# Mutations in an antibody Fv against a Chloroflexota CsbD family protein

The starting design was an antibody Fv modelled against a CsbD family protein from Chloroflexota. Its heavy chain sat over a target loop and the adjoining helix ends, and its light chain lay across a helical face.

Target sequence: MADHSLRDRIQGDWKQLSGSVHHEWSKLTRDDVGQIKGNVEILAGKIQERYSVTEAEASKQIEQWISTFQAYKAKQTNSDPSSES

Starting design: VH: DVQLQESGPSLVKPSQTLSLTCSVTGDSISDEYWSWIRKFPGNRLEYMGYVDIDGDALYNPSLKSRISITRDTSKNQYYLDLNSVTTEDTATYYCANGKGEYWGQGTLVTVSA VL: DIVLTQSPATLSVTPGNSVSLSCRASQSVNFALHWYQQKSHESPRLLIKYISPRESGIPSRFRGRGRGTRFRLSINSVETEDFGMYFCQQFEDDDETFGGGTKLEIK

Backbone model:
């Protein structure tokens, strides 16, 4: 299976995602984050470099992070006012 | 086991520089970014800034003219210098790792004539 | 500068009852919002990352949710160990900020 949907999702949502990268991967600098520009291959490369991990491990971390974001986005359209009490 | 410990004076006079040290054990400070946060009387928290893996710092804009955060990787310590303090700088000062997982115990610094 | 406004400032509750704490952002912080707990004489403790996921070891009675600029932390069936301060934190921009805090105290 190609990873086109992951690549497209990160690129399309980068403005919403980029703020969290420095917190998620605290070995990355703000300059590192600025170079990613929504390119998942560059993000994975920075993780591999700074954390000394394999591409497979970097991709796993990225997928987990994106899953958290996707869960957040899914909830934005289905807010339940009664649960705010 | 990662531990952070703040050290420095508990009393500083107005107009002086407040200088604090964070000593880190159980991890290398060169492995992520490290922050200073303070808690005012009345329990409000303020994020002051950090120093990153390359030794570059980023500061809260409200403090930028008076703050310096630096590090010494050979001592595994990082530092806060806050210039020209007033009584409004009285607070408990914390060091923490960037992710907010590990915090020092906090040190109360009182600014008083 | 993104301002986080927490309300109420103080919330009094009898153990066993449920509460909900509010955090509002002056502009969107997307999902870059954490919740911290700070008990008396302790350092802050990270409870919830990215609005909803609980940190390891955090009881399921703590639930975070939110959308847009409105976020809430719920504590179902408050226990005596839960009393203390609660802070939201945003890290959407380089100038990270905390909310003013909510004090949860025994009624």
């Amino acid at each position: 299976m190609a990873d086109h949907s992951l690549r497209d999702r990160i690129q399309g949502d980068w403005k919403q995602l980029s703020g969290s990268v420095h917190h998620e991967w605290s070995k990355l600098t703000r300059d590192d984050v600025g170079q990613i520009k929504g390119n998942v291959e560059i993000l994975a490369g920075k993780i591999q470099e700074r954390y000394s991990v394999t591409e497979a491990e970097a991709s796993k971390q990225i997928e987990q992070w994106i899953s958290t974001f996707q869960a957040y986005k899914a909830k934005q359209t289905n807010s339940d006012p009664s649960s705010e009490s | 086991d990662v531990q952070l410990q703040e050290s420095g004076p508990s009393l500083v006079k107005p107009s002086q520089t407040l200088s604090l040290t964070c000593s880190v054990t159980g991890d290398s400070i060169s492995d992520e970014y490290w922050s200073w946060i303070r808690k005012f009387p009345g329990n409000r928290l303020e994020y002051m800034g950090y120093v990153d893996i390359d030794g570059d710092a980023l500061y809260n804009p409200s403090l930028k003219s008076r703050i310096s955060i630096t590090r010494d990787t050979s001592k595994n310590q990082y530092y806060l210098d806050l210039n020209s303090v007033t009584t409004e700088d009285t607070a408990t000062y914390y060091c923490a790792n960037g992710k907010g997982e590990y915090w020092g115990q906090g040190t109360l610094v009182t600014v008083s004539a | 500068d993104i301002v986080l406004t927490q309300s109420p400032a103080t919330l009094s509750v009898t153990p066993g009852n449920s509460v909900s704490l509010s955090c509002r952002a002056s502009q969107s912080v997307n999902f870059a919002l954490h919740w911290y707990q700070q008990k008396s004489h302790e350092s802050p403790r990270l409870l919830i990352k990215y609005i909803s996921p609980r940190e390891s070891g955090i009881p399921s009675r703590f639930r975070g949710r939110g959308r847009g600029t409105r976020f809430r932390l719920s504590i179902n069936s408050v226990e005596t160990e839960d009393f203390g301060m609660y802070f939201c934190q945003q890290f959407e921009d380089d100038d990270e900020t905390f909310g003013g805090g909510t004090k949860l105290e025994i009624k």

With each chain numbered sequentially, heavy-chain Tyr33 and Tyr50 together met target His22, His23, Ser26 and Arg30. Light-chain Phe31 rested against target Trp65, Phe69 and Tyr72, and light-chain Tyr50 hydrogen-bonded to target Glu24. All structures and binding outcomes here were computational estimates, and none was measured.

Mutant 1. The predicted effect of heavy-chain aspartate 31 to arginine and light-chain aspartate 93 to asparagine was reduced binding relative to the starting design, which remained the parent. Heavy-chain Arg31 kept the backbone hydrogen bond to target Lys27 but placed a positive charge beside it, plausibly causing repulsion. Light-chain residue 93 stayed peripheral.

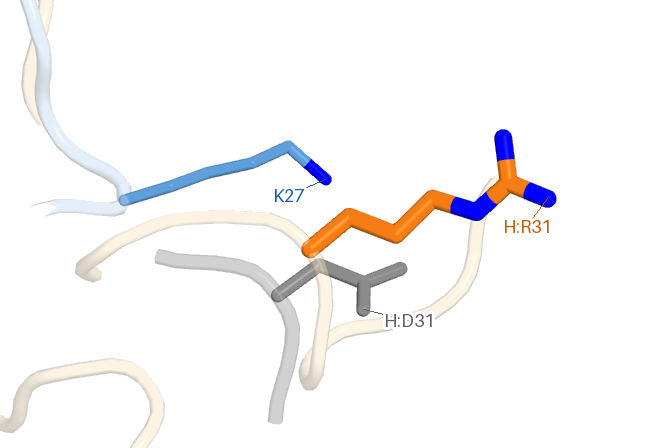
Heavy-chain aspartate 31 (gray) to arginine (orange), with target Lys27 in blue. These views use one predicted model apiece and draw its polar contacts as dashes; the text follows the consensus of the predictions, so the two can differ.

Mutant 2. The mutant with heavy-chain tyrosine 33 to histidine and light-chain tyrosine 50 to leucine was expected to bind far more weakly than the parent. Heavy-chain His33 gained a hydrogen bond to target His22 but lost those to target His23 and Ser26. Light-chain Leu50, lacking a hydroxyl and ring, gave up the bond to target Glu24 and nearly all packing.

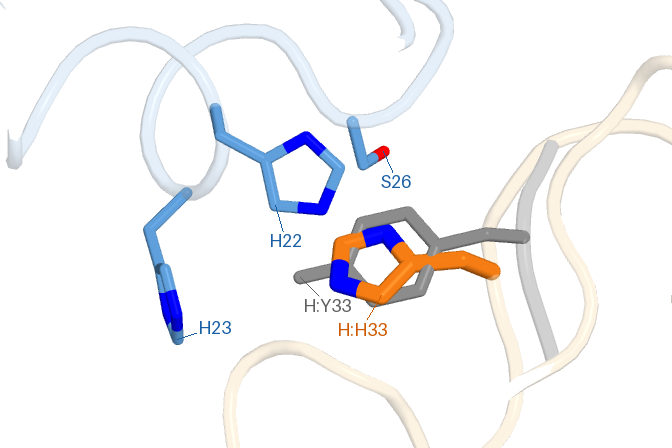
Heavy-chain tyrosine 33 to histidine, with target His22, His23 and Ser26.

Mutant 3. Following heavy-chain aspartate 52 to alanine and light-chain histidine 34 to valine, the complex was predicted to be much less stable. The aspartate had rested on target Thr29, and the histidine had grazed target His23. The mutant could not be placed reliably, so contacts offered no explanation.

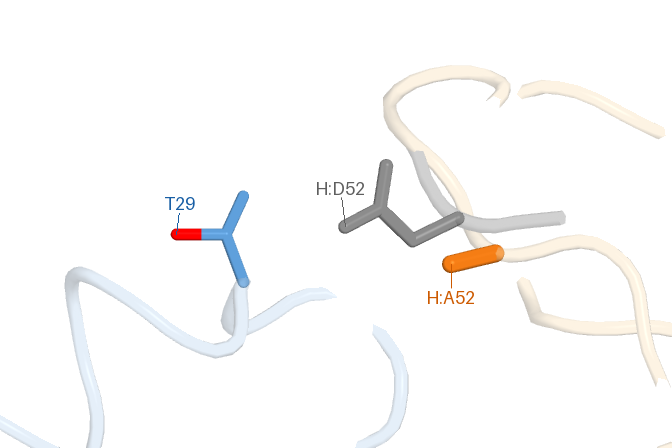
Heavy-chain aspartate 52 to alanine, with target Thr29.

Mutant 4. Light-chain asparagine 30 to aspartate and glutamate 92 to alanine left the Fv binding more tightly in the prediction, making this the parent. As the Fv shifted, light-chain Asp30 lost a backbone bond to target Tyr72 and formed a salt bridge with target Arg9, despite nearby target Asp13. Light-chain Ala92 lay against target Gln16 and bonded backbone to backbone with target Gly19, both of which the glutamate had only brushed. The smaller side chain may have allowed a closer approach.

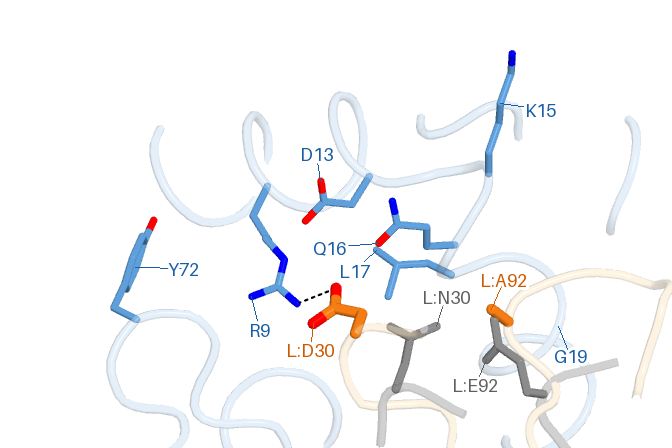
Light-chain asparagine 30 to aspartate and glutamate 92 to alanine, with target Arg9, Asp13, Gln16 and Gly19.

Mutant 5. The computed effect of heavy-chain aspartate 52 to glutamine, heavy-chain leucine 58 to tyrosine and light-chain phenylalanine 91 to valine was improved binding, and all three were kept. Heavy-chain Gln52 preserved the contacts with target Thr29 and Arg30, while heavy-chain Tyr58 touched that arginine less than leucine had. Light-chain Val91 released target Ser20 but stayed on target His23. The gain may have come from an accompanying shift, which let heavy-chain Tyr50 hydrogen-bond to target His22 and Arg30 and separated heavy-chain Asp56 from target Asp31.

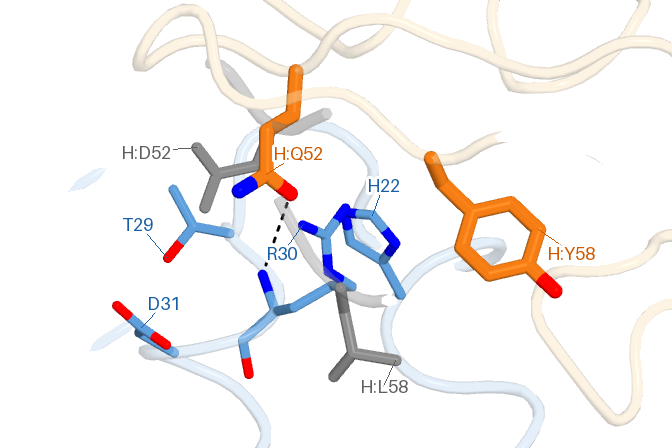
Heavy-chain aspartate 52 to glutamine and leucine 58 to tyrosine, with target His22, Thr29, Arg30 and Asp31.

Mutant 6. With light-chain serine 52 to aspartate and proline 53 to isoleucine, the mutant was expected to bind more strongly than the parent, and replaced it. Light-chain Asp52 turned a glancing contact with target Lys75 into a salt bridge, while light-chain Ile53 sat on target Thr68 as proline had. The charge pair was a likely contributor, though neither mutation was tested alone.

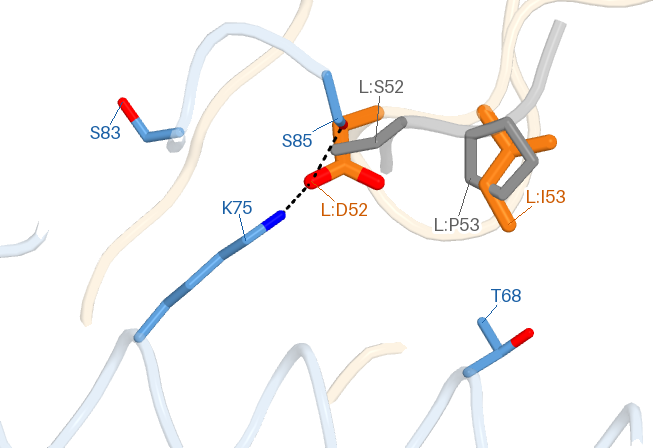
Light-chain serine 52 to aspartate and proline 53 to isoleucine, with target Thr68 and Lys75.

Mutant 7. After heavy-chain isoleucine 53 to valine, light-chain aspartate 52 to serine and light-chain valine 91 to phenylalanine, the modelled complex was far less stable. The shorter heavy-chain Val53 still reached target Lys27 but no longer target Thr29 or Arg50. The light-chain reversions restored packing against target Ser20 but removed the bridge to target Lys75. Heavy-chain Asp56 also lost its bridge to target Arg30.

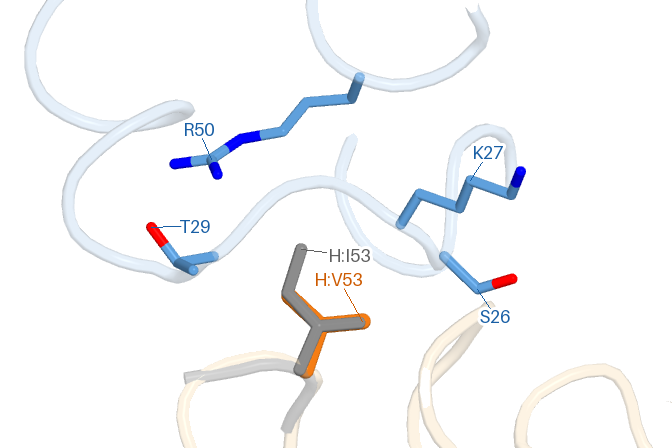
Heavy-chain isoleucine 53 to valine, with target Lys27, Thr29 and Arg50.

Mutant 8. Heavy-chain tyrosine 33 to histidine and light-chain phenylalanine 31 to arginine were predicted to leave the Fv binding much less tightly. Heavy-chain His33 found other hydrogen bonds but again lost target His23. Light-chain Arg31 kept target Phe69 and Tyr72 but lost target Trp65 and Thr68, suggesting that a flexible, charged side chain covered this aromatic patch poorly.

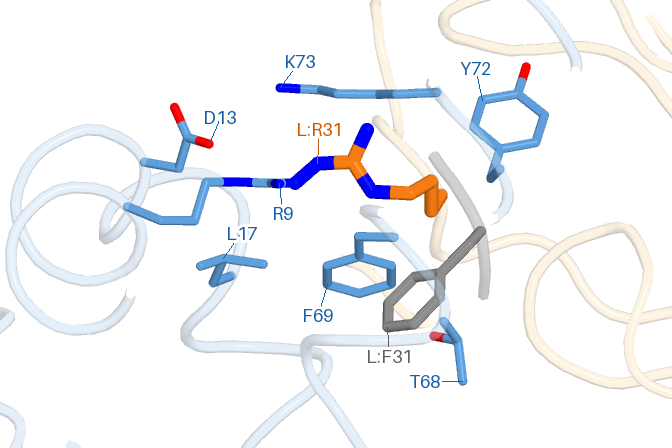
Light-chain phenylalanine 31 to arginine, with target Thr68, Phe69 and Tyr72.

Mutant 9. The predicted effect of light-chain tyrosine 50 to glutamate and aspartate 94 to asparagine was a large reduction in binding. Light-chain Glu50 replaced a hydrogen bond to target Glu24 with a probably repulsive pairing of acids. Light-chain Asn94 traded a bond to target His22 for packing against target Arg30, which lost its bridge to heavy-chain Asp56.

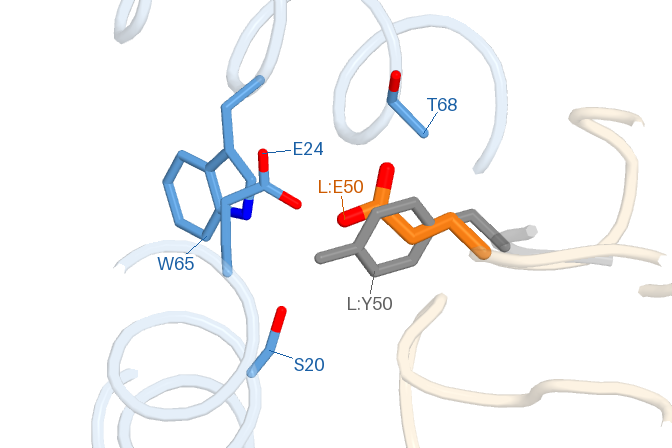
Light-chain tyrosine 50 to glutamate, with target Glu24 and Thr68.

Mutant 10. The mutant carrying heavy-chain tyrosine 58 to alanine and light-chain phenylalanine 31 to isoleucine was expected to show far weaker binding. Heavy-chain residue 58 only skimmed target Arg30 either way. Light-chain Ile31 lost target Trp65 and Thr68, as arginine had, so hydrophobicity alone seemed no substitute for the ring. The bridge to target Lys75 also disappeared.

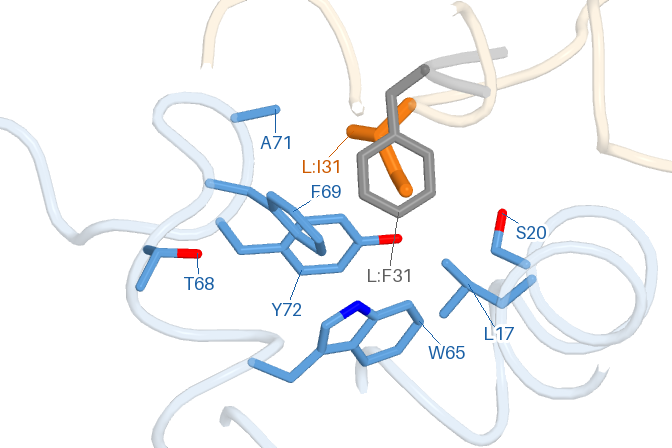
Light-chain phenylalanine 31 to isoleucine, with target Trp65, Thr68, Phe69 and Tyr72.

Mutant 11. Following heavy-chain tyrosine 33 to asparagine, light-chain tyrosine 50 to glutamine and light-chain alanine 92 to tyrosine, the computed complex was much less stable. No dependable structure emerged to show why. Removing two well-packed rings and adding bulk beside target Gly19 and Ser20 could each have contributed.

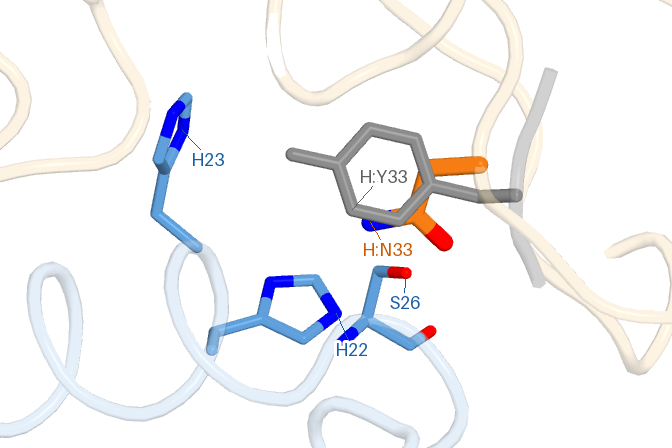
Heavy-chain tyrosine 33 to asparagine, with target His22, His23 and Ser26.

Mutant 12. Heavy-chain tyrosine 58 to glutamine and light-chain alanine 32 to threonine were predicted to loosen binding greatly. Both new residues made closer contact, the glutamine hydrogen-bonding to target Arg30 and the threonine pressing against target Ser20. However, heavy-chain Tyr50, Asp56 and Ala57 all lost their bonds to that arginine, which may have outweighed these gains and new light-chain salt bridges.

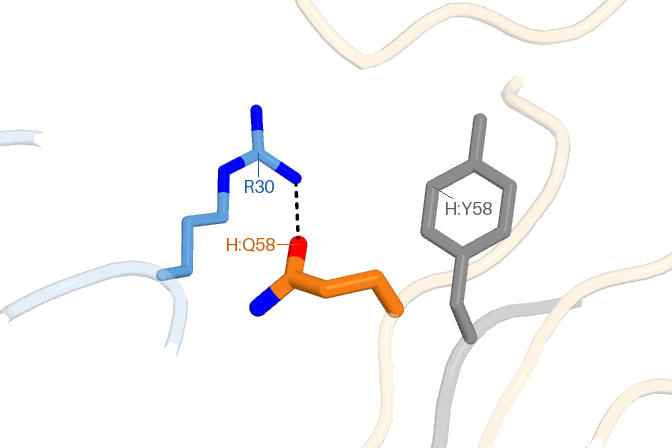
Heavy-chain tyrosine 58 to glutamine, with target Arg30.

Mutant 13. The computed effect of heavy-chain aspartate 31 to asparagine and isoleucine 53 to valine was roughly neutral, and the parent was retained. Heavy-chain Asn31 kept the backbone bond to target Lys27. Heavy-chain Val53 again lost target Thr29 and Arg50, apparently at little cost, which pointed to the light-chain reversions as the main problem in mutant 7.

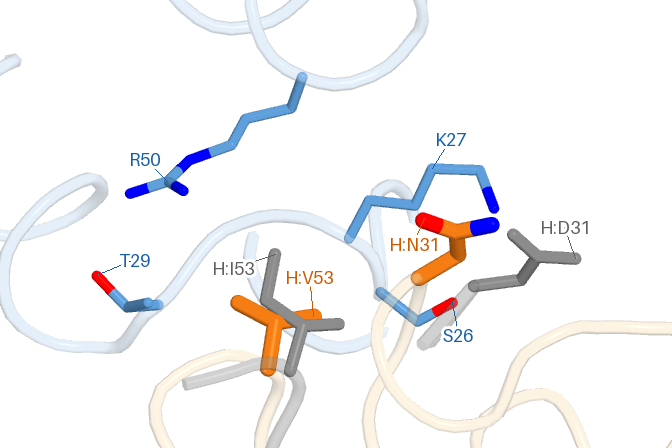
Heavy-chain isoleucine 53 to valine and aspartate 31 to asparagine, with target Lys27, Thr29 and Arg50.

Mutant 14. With heavy-chain glutamine 52 to aspartate, heavy-chain aspartate 56 to serine and light-chain alanine 92 to valine, the mutant was expected to bind more weakly. The new aspartate and valine matched their predecessors' contacts. Heavy-chain Ser56 could not keep the salt bridge to target Arg30, and heavy-chain Ala57 lost its backbone bond there. These losses were the likeliest cause, although light-chain Asp94 picked up a bridge to the same arginine.

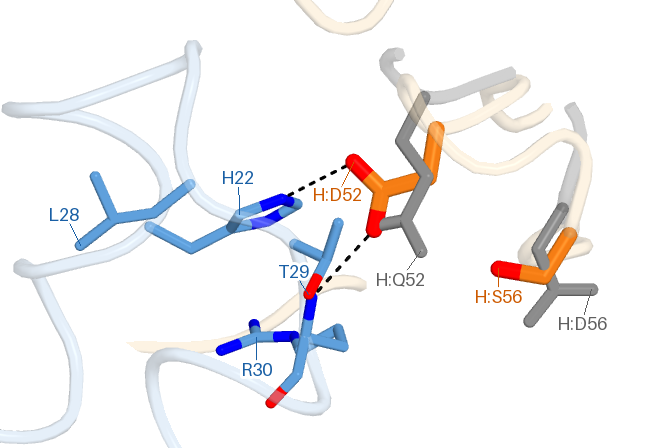
Heavy-chain glutamine 52 to aspartate and aspartate 56 to serine, with target His22, Thr29 and Arg30.

Mutant 15. After heavy-chain tyrosine 50 to arginine and light-chain glutamate 96 to glutamine, the complex was predicted to be far less stable. Heavy-chain Arg50 lost the hydrogen bonds to target His22 and Arg30 and probably repelled the latter, which also parted from heavy-chain Asp56 and Ala57. Light-chain residue 96 remained in marginal contact with target His23.

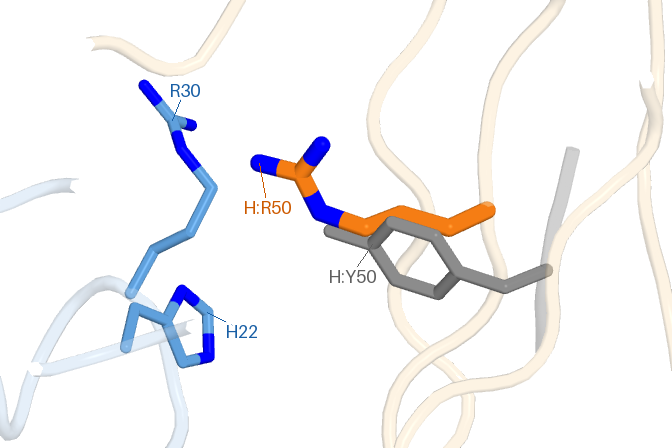
Heavy-chain tyrosine 50 to arginine, with target His22 and Arg30.

Mutant 16. Heavy-chain glutamine 52 to aspartate, light-chain aspartate 52 to serine and light-chain valine 91 to phenylalanine left the modelled Fv binding much less tightly. Heavy-chain Asp52 lacked glutamine's bond to target His22, and the bridge to target Lys75 vanished. Light-chain Phe91 lay on target Ser20 and His23, while heavy-chain Tyr33 lost that histidine. As in mutant 7, the two light-chain reversions were suspects but could not be separated.

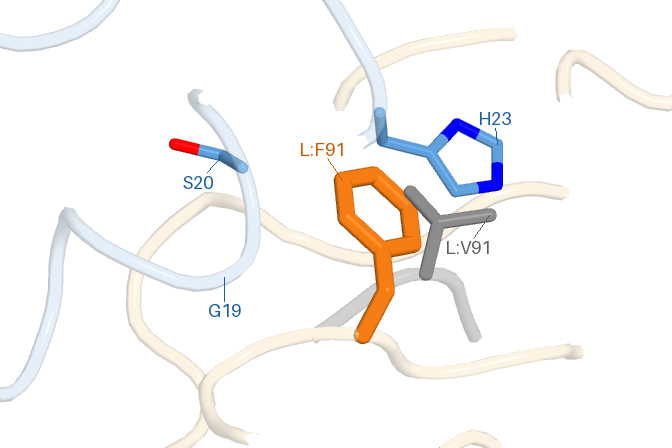
Light-chain valine 91 to phenylalanine, with target Gly19, Ser20 and His23.

Mutant 17. The predicted effect of heavy-chain glutamate 32 to isoleucine and light-chain glutamate 96 to glutamine was reduced binding. Heavy-chain Ile32 still lay against target Ser26 but had no polar side chain to hydrogen-bond with it. This seemed the likelier cause, since light-chain Gln96 only brushed target His23, as glutamate had.

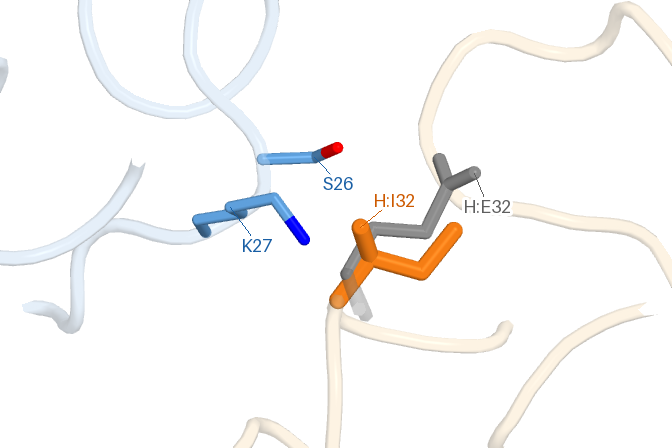
Heavy-chain glutamate 32 to isoleucine, with target Ser26 and Lys27.

The best design was mutant 6, which also carried the mutations of mutants 4 and 5. Its interface was modelled with confidence, and its predicted binding was far better than that of the starting design.

Final design: VH: DVQLQESGPSLVKPSQTLSLTCSVTGDSISDEYWSWIRKFPGNRLEYMGYVQIDGDAYYNPSLKSRISITRDTSKNQYYLDLNSVTTEDTATYYCANGKGEYWGQGTLVTVSA VL: DIVLTQSPATLSVTPGNSVSLSCRASQSVDFALHWYQQKSHESPRLLIKYIDIRESGIPSRFRGRGRGTRFRLSINSVETEDFGMYFCQQVADDDETFGGGTKLEIK

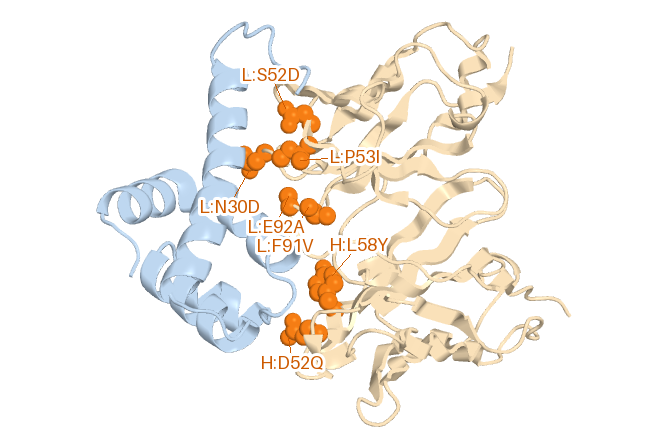
The final complex, with the target in pale blue, the Fv in pale orange and side chains that differ from the start as orange spheres.

On the heavy chain, the predictions favored tyrosines at 33 and 50 for packing and hydrogen bonding around target His22, His23, Ser26 and Arg30. They also favored a hydrogen-bonding residue at 32, glutamine at 52, an acid at 56 and, for less clear reasons, tyrosine at 58. On the light chain, they favored phenylalanine at 31 on the target's aromatic patch, tyrosine at 50 facing target Glu24, and an acid at 52 facing target Lys75, along with aspartate at 30, isoleucine at 53 and compact residues at 91 and 92. Because mutations always came in groups, these preferences were inferences. The predictions disfavored removing the interface rings at heavy-chain 33 and 50 or light-chain 31 and 50, disturbing the bonds around target Arg30, and placing like charges beside target Glu24, Lys27 or Arg30.